# Binding the strands and basic loop of a bacterial thioesterase domain

The site on this bacterial thioesterase domain-containing protein posed a mixed chemical problem. Its strands exposed hydrophobic side chains beside an arginine-bearing loop and an acidic C-terminal end, so a binder had to cover nonpolar surface while accommodating charges of both signs. The structures and binding outcomes described here were all computer predictions, and none was measured.

Target sequence: MSGKSYGTVDDARRKEMSGLQFVQGLADGTLPLNTIAHTLGYDVTDAAKGRVVVTAMPTEAHLNPAGTVHGGLAATLLDSCMGLAVWSMLDKGVAQTTLEFKIALLRPITPATGMIRAEGTVLTCGRRVGTAEGRITDAGGRLLAHGTTTCLIFDA

Starting 68-residue minibinder: GVRVEDYDFDDPLDITEFFDRVFGLVKGFNEAEVYRQFQEANADAVFEGVRDTAQAFLLFVEEFLRRQ

Predicted complex (target, then binder):
């Protein structure tokens, strides 16, 4: 993995950061990555306002019974990059939660696919609602999966 | 009052207006804490999409206020 620590960031510390500072801290390793990132072996590799990139190397540990990568890996990467993209738009003292997200699995992923890159990009972000889309691509830029999310925004 | 049938939950502007009005009912309270209590009270519920969640949250807030 990236040499990052894994854990949670307590509420008081999170409330003192803008959302951009928070997601950039995940990307640059100054904040611990969430523990599901450790479990699944993914990383937050880039973070800008409205845009977050998550990467993973698929392995034999990610397979469904039919021998392709479980759709749950793609779902988790899309949920993460999209939710963090919305989070990057928020002022300090503002929280968000996912109301729903949807994914489309467009091409099979296998361990032979190599590194996959999930990029979340904000579509809209208002006072109460943030929406984003996500795209998972292989190293050659081939689209493997797509998603959308709707997040509720409220004061923390 | 606030009614879910007056809003289009595929439209972010309508979602925003709806939640502004519902959170406005609990203006004296911390929004994250109210939402957390809603989630706790509905831990066993299954919601199908944003409209279902919005309806459940409205009902929760109405009961929350009644208890005050």
């Amino acid at each position: 993995m990236s040499g990052k620590s894994y854990g949670t960031v307590d509420d008081a510390r999170r409330k003192e950061m803008s959302g951009l500072q928070f997601v950039q801290g995940l990307a640059d390793g100054t904040l611990p990555l969430n523990t599901i990132a450790h479990t699944l072996g993914y990383d937050v590799t880039d973070a800008a306002k409205g845009r977050v990139v998550v990467t993973a190397m698929p392995t034999e540990a990610h397979l469904n019974p039919a021998g392709t990568v479980h759709g749950g890996l793609a779902a988790t990467l899309l949920d993460s990059c999209m939710g963090l993209a919305v989070w990057s738009m928020l002022d300090k003292g503002v929280a968000q939660t996912t109301l729903e997200f949807k994914i489309a699995l467009l091409r099979p992923i296998t361990p032979a696919t190599g590194m996959i890159r999930a990029e979340g990009t904000v579509l809209t972000c208002g006072r109460r609602v943030g929406t984003a889309e996500g795209r998972i691509t292989d190293a050659g830029g081939r689209l493997l999966a797509h998603g959308t999310t709707t997040c509720l925004i409220f004061d923390a | 009052g606030v009614r879910v049938e007056d809003y289009d939950f595929d439209d972010p502007l309508d979602i925003t207006e709806f939640f502004d009005r519902v959170f406005g009912l609990v203006k004296g309270f911390n929004e994250a804490e109210v939402y957390r209590q809603f989630q706790e009270a509905n831990a066993d519920a299954v919601f199908e999409g944003v409209r279902d969640t919005a309806q459940a949250f409205l009902l929760f807030v109405e009961e929350f206020l009644r208890r005050q």

Each mutant was made from, and compared with, the best design so far, termed the template. All mutations were in the binder.

## The target's arginine loop and adjoining strands

With Glu31Gln and Gln39Asn, binding was expected to decrease relative to the template. In helix 2, Glu31 had formed a salt bridge with target Arg128 and a hydrogen bond to the backbone of target Asp155, whereas Gln39 had only grazed target Thr97. The mutant could not be placed reliably on the target. Loss of the charge pair was a plausible cause, although the mutations were not separated.

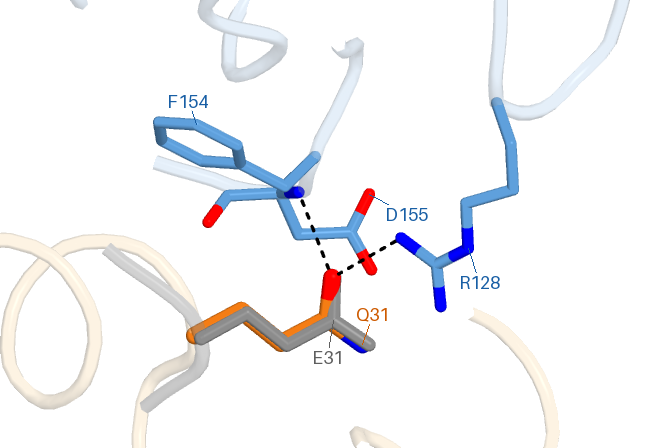
Glu31Gln beside target Arg128, Phe154 and Asp155, with the old side chain gray, the new one orange and target residues blue. Only one of the repeated predictions is pictured each time, with dashes for its possible hydrogen bonds; some don't hold up in repeat predictions, and the text doesn't count them.

After Pro12Glu and Asp20Gly in helix 1, the binder was predicted to bind about as before. Pro12 had brushed target Val129 and Thr131, while Glu12 lay against both and hydrogen-bonded to target Thr124 and Thr131. Gly20 gave up the salt bridges to target Arg127 and Arg128, and binder Phe19 lost contact with Arg128. Gain and loss may have cancelled, and the template was kept.

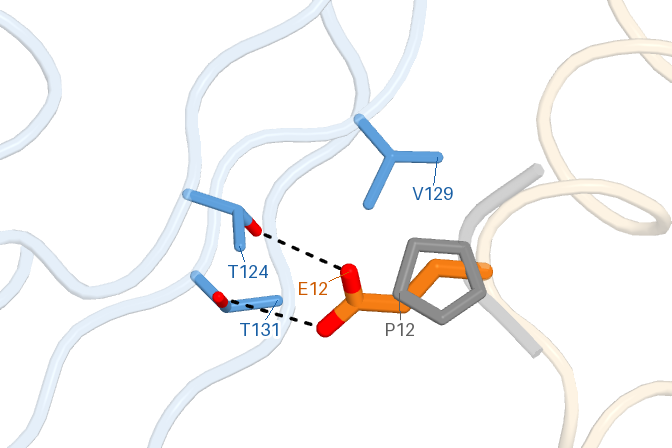
Pro12Glu with target Thr124, Val129 and Thr131.

The Glu31Asp mutant was judged far worse than the template in predicted binding, and no dependable complex emerged. Aspartate retained the charge but was one methylene shorter. This suggested that position 31 needed the reach to pair with target Arg128 while keeping its carboxylate clear of the like charge on target Asp155.

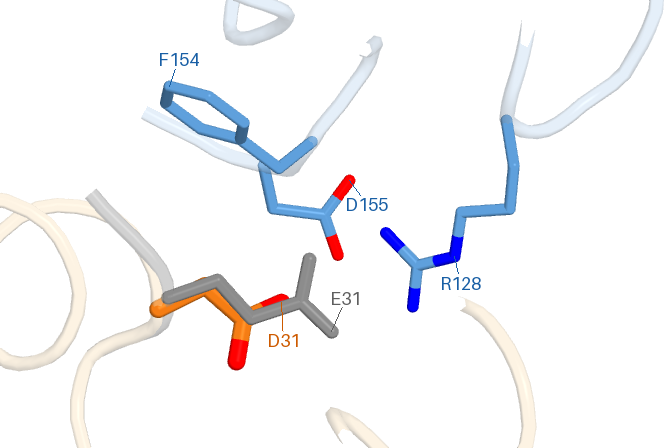
Glu31Asp laid onto the template's pose, with target Arg128, Phe154 and Asp155.

## The strand surface from Leu99 to Phe154 of the target

With Phe23Leu and Val50Trp, binding was expected to fall sharply. Phe23 in helix 1 had rested against target Arg128 and Phe154, and Val50 in helix 3 against target Leu99, Glu100 and Thr150. The mutant's position was unresolved. Leucine removed an aromatic face and tryptophan may have crowded the strands, and either could have been responsible.

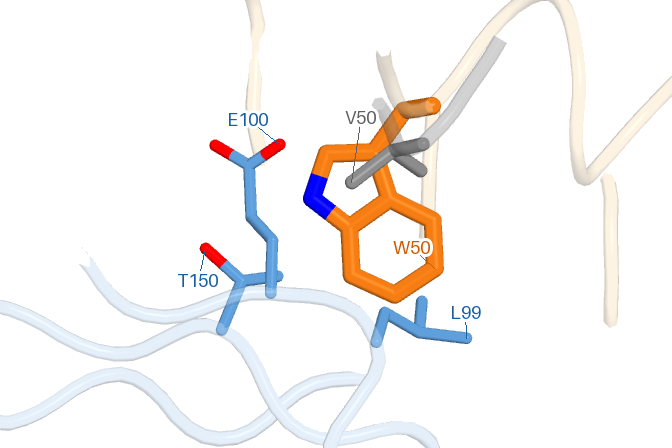
Val50Trp laid onto the template's pose, with target Leu99, Glu100 and Thr150.

After Phe23Trp and Val50His, the binder was predicted to bind much more loosely, again without a credible placement. Tryptophan kept position 23 aromatic but enlarged it, while histidine put a polar ring where valine had met target Leu99. Poor fit at either position could have explained the result.

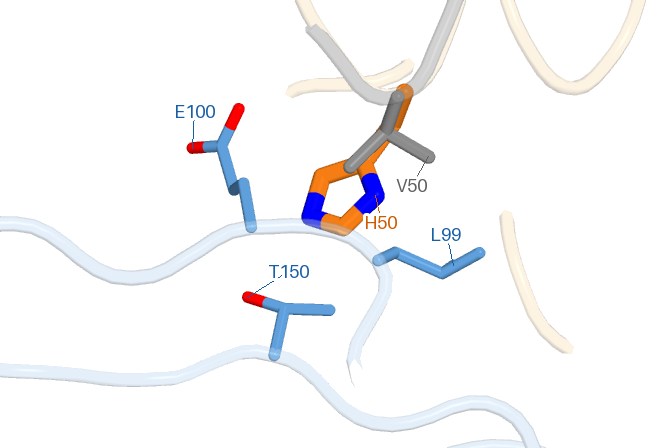
Val50His laid onto the template's pose, with target Leu99, Glu100 and Thr150.

Phe23Asp with Asn30His was judged far worse in predicted binding, and the complex was poorly defined. Asn30, in the loop before helix 2, had hydrogen-bonded to the backbone of target Ala156. Histidine may have disturbed that bond, while aspartate replaced the ring beside target Phe154 with a small charged group that would be costly to bury.

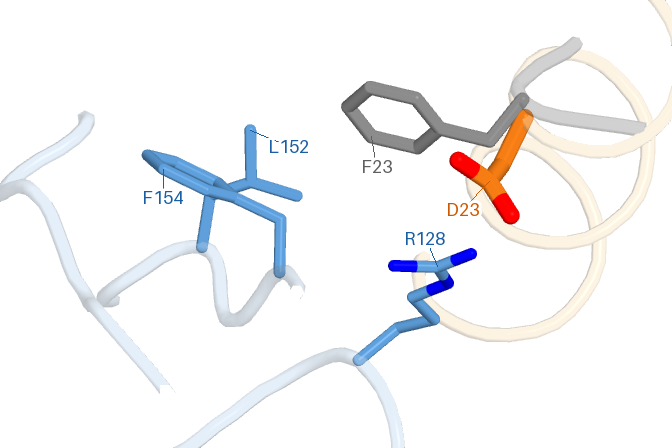
Phe23Asp laid onto the template's pose, with target Arg128, Leu152 and Phe154.

## Helix 1 and the target's Arg127 and Arg128

With Asp20Glu, binding was expected to stay level, and the template was retained. Glu20 preserved the salt bridges to target Arg127 and Arg128 and also leaned against both residues. These flexible side chains apparently accommodated either length of acid.

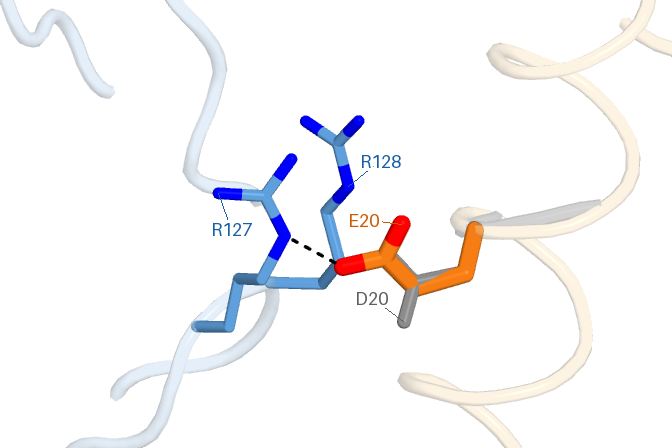
Asp20Glu with target Arg127 and Arg128.

After Asp20Glu and Phe23Glu, the binder was predicted to bind far more weakly, and its placement was uncertain. Because Asp20Glu alone had been neutral, the loss pointed to Phe23Glu. Despite the nearby target Arg128, an acid seemed unable to replace a ring that covered both that arginine and target Phe154.

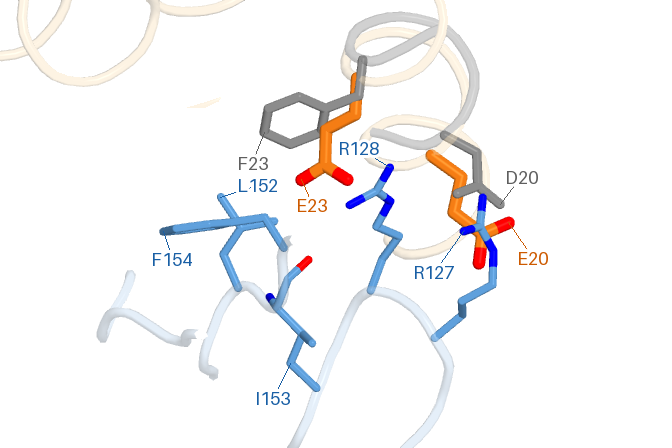
Phe23Glu and Asp20Glu laid onto the template's pose, with target Arg127, Arg128, Leu152, Ile153 and Phe154.

The Pro12Leu and Phe23Met mutant was judged worse in predicted binding and had no trustworthy docked arrangement. Leucine added bulk near target Val129 and Thr131, which proline had only skimmed. Methionine kept position 23 hydrophobic but lacked a rigid, flat face, a possible though unisolated cause.

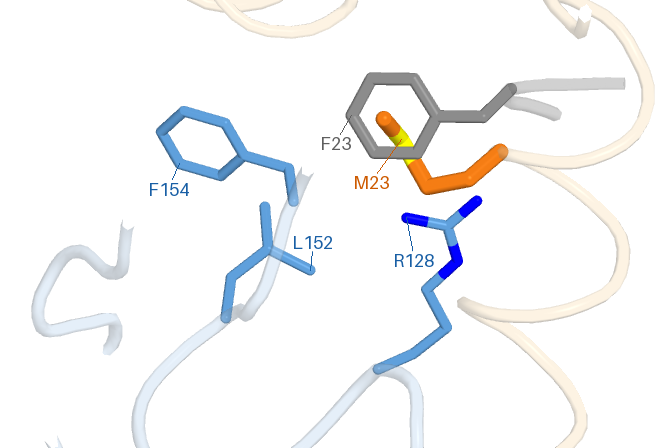
Phe23Met with target Arg128, Leu152 and Phe154.

## The target's C-terminal end and loop backbone

With Asn30His and Ala32Ile, binding was expected to match the template, which stayed in place. His30 lost the hydrogen bond to target Ala156. In helix 2, Ile32 still touched target Phe154 but lacked alanine's contact with Ala156 and its backbone hydrogen bond to target Asp155. Binder Pro12 settled against target Val129. The terminal contacts thus appeared dispensable here.

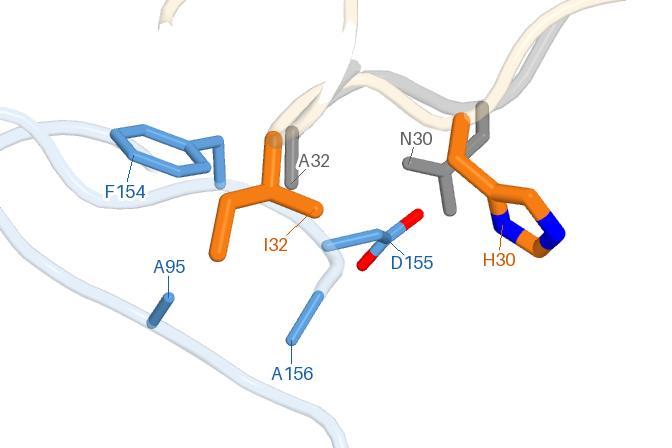
Ala32Ile and Asn30His with target Ala95, Phe154, Asp155 and Ala156.

After Thr16Asp, the binder was predicted to bind much more tightly, and this mutant became the template. Thr16 in helix 1 had simply rested on target Arg128. Asp16 nestled against target Gly126, Arg128 and Val129 and hydrogen-bonded to the backbone of Arg127, Arg128 and Val129. A carboxylate can accept bonds from successive backbone NH groups, which probably anchored the helix to this basic loop. Binder Pro12 also engaged target Thr131 and binder Asp20 leaned on Arg128, while binder Glu31 left target Phe154.

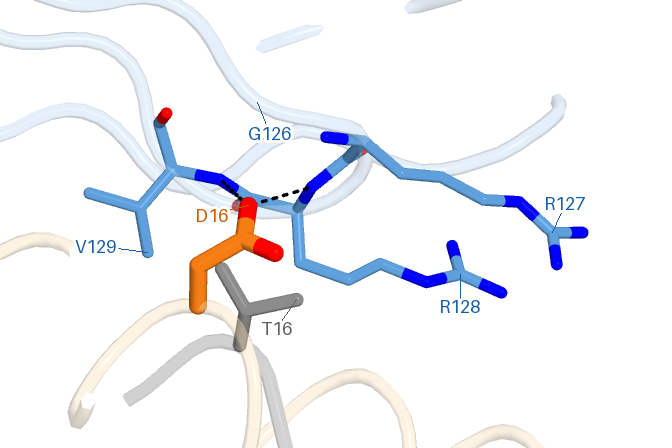
Thr16Asp with target Gly126, Arg127, Arg128 and Val129.

Asp16Ser with Glu31Ser was judged far worse than the new template in predicted binding. Ser16 kept only a contact with target Val129, and Ser31 lost the salt bridge to target Arg128 and the hydrogen bond to target Asp155. Binder Phe19 also slipped off Arg128, and binder Ala32 off Asp155 and Ala156. Short, neutral hydroxyls apparently could not stand in for the acids, though each mutation's share was unknown.

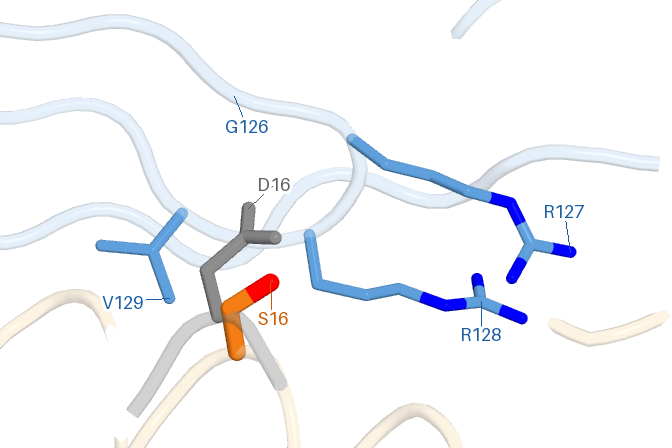
Asp16Ser with target Gly126, Arg127, Arg128 and Val129.

With Phe23Asp and Ala32Met, binding was expected to drop steeply, and no reliable complex was obtained. Phe23 had by then contacted target Leu152 as well as Arg128 and Phe154. Even with Asp16 present, a charge there may have been untenable, or methionine may have crowded the target's terminal residues.

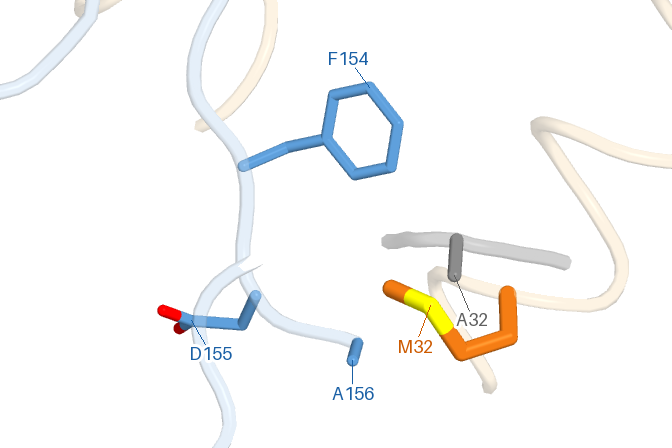
Ala32Met laid onto the template's pose, with target Phe154, Asp155 and Ala156.

## The three helices across the target's strands

After Phe23Ile and Tyr35Leu, the binder was predicted to bind more loosely. Ile23 reached target Arg128 but no longer Leu152 or Phe154. Leu35 in helix 2 kept those hydrophobic partners but lost tyrosine's contact with target Thr97. Binder Phe19 parted from Arg128, and binder Asn30 lost its bond to target Ala156. The smaller aliphatic pair probably covered the strands less completely.

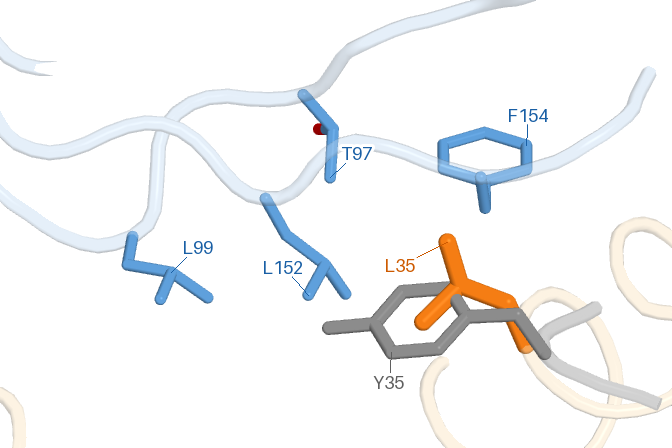
Tyr35Leu with target Thr97, Leu99, Leu152 and Phe154.

The Asn30Ser and Thr53Ile mutant was judged better in predicted binding and became the template. Ser30 gave up the hydrogen bond to target Ala156 and made no lasting contact. In helix 3, Ile53 sat against target Leu99, which threonine had scarcely reached. Better hydrophobic burial was a reasonable explanation, but neither mutation was tested alone.

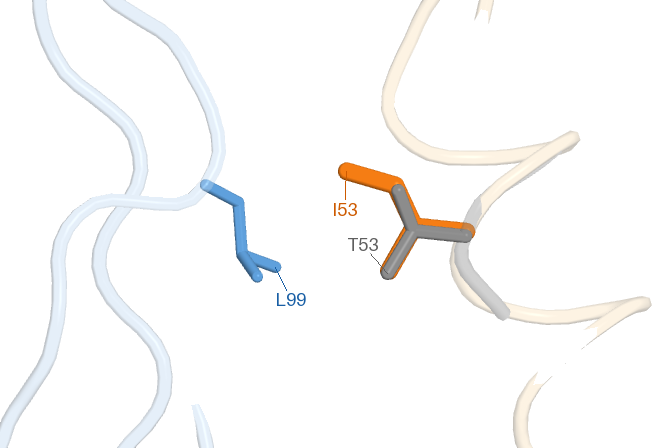
Thr53Ile with target Leu99.

With Phe23Val and Ala32Ile, binding was expected to decrease greatly. Val23 only grazed target Arg128, and Ile32 kept target Phe154 but lost Asp155 and Ala156. The binder shifted: its Phe19 met target Val129 and its Phe38 met target Leu99, while its Pro12 left target Thr131. Binder Asp16 traded side-chain contact with Arg128 for Arg127 and lost its bond to the Val129 backbone. Since Ala32Ile had been tolerated in an earlier pairing, the missing ring was the likelier cause.

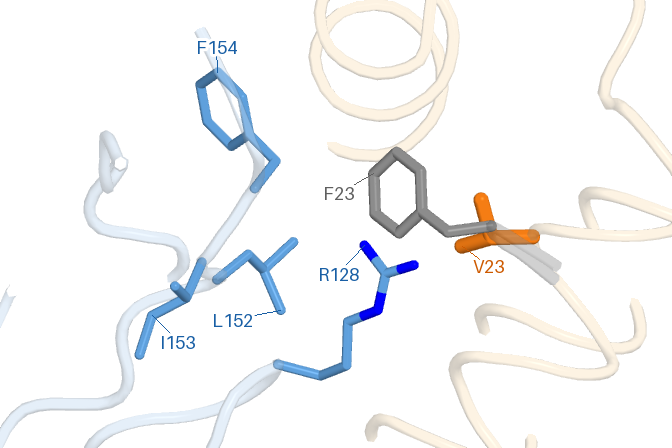
Phe23Val with target Arg128, Leu152, Ile153 and Phe154.

After Phe19Met and Phe23Gln, the binder was predicted to bind far more loosely and could not be positioned with certainty. Phe19 had covered target Leu99, Arg128 and Leu152, one helical turn from Phe23. Exchanging both rings for flexible chains, one of them polar, presumably dismantled the hydrophobic center of the interface.

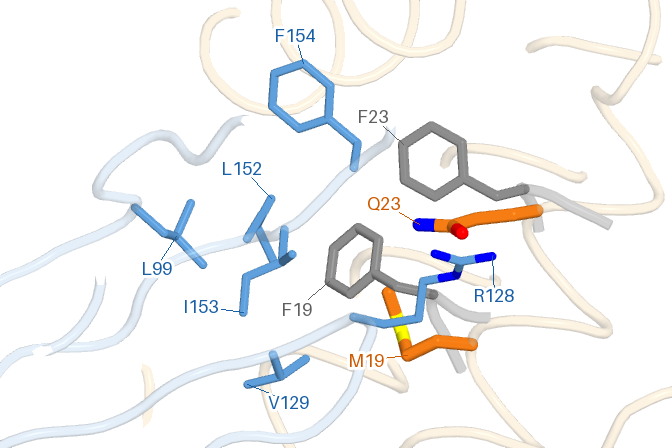
Phe19Met and Phe23Gln laid onto the template's pose, with target Leu99, Arg128, Val129, Leu152, Ile153 and Phe154.

Ile15Met with Asp44Asn was judged better in predicted binding and was carried forward. Met15 in helix 1 kept isoleucine's contact with target Val129 and extended to target Thr150. Binder Pro12 gained target Thr124 and binder Phe19 gained Val129, while binder Asp16 eased away from that side chain. Methionine's reach may have helped, but loop residue 44 had no stable target contact before or after, so contacts could not explain any contribution it made.

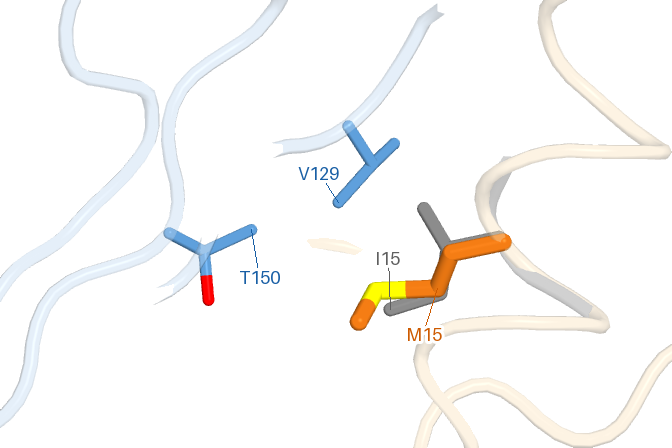
Ile15Met with target Val129 and Thr150.

## The interface as a whole

The best design carried Ile15Met, Thr16Asp, Asn30Ser, Asp44Asn and Thr53Ile. It was predicted to bind far better than the starting design, through a confidently modelled interface.

Final sequence: GVRVEDYDFDDPLDMDEFFDRVFGLVKGFSEAEVYRQFQEANANAVFEGVRDIAQAFLLFVEEFLRRQ

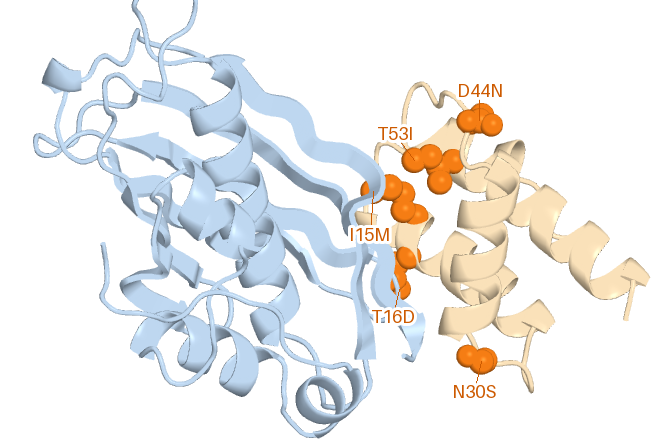
The whole final complex, with the target pale blue, the binder pale orange and side chains that differ from the start as orange spheres.

The predictions favored acids around the target's basic loop: aspartate at binder position 16 to engage the backbone of Arg127 through Val129, and glutamate at 31 to reach Arg128. Position 20 accepted either acid. Over the strands, they favored phenylalanine at 23 against target Arg128, Leu152 and Phe154, since every mutant that replaced it fared worse, although always alongside a second mutation. Binder Phe19, Tyr35 and Val50 completed this hydrophobic surface. Met15 near target Val129 and Thr150, and Ile53 against target Leu99, extended it, each supported only as part of a pair.

Binder positions 12, 30 and 32 tolerated some change. The predictions argued against charged, polar or smaller residues at 23, a shorter or neutral residue at 31, a hydroxyl in place of the acid at 16 and, less certainly, bulky rings at 50.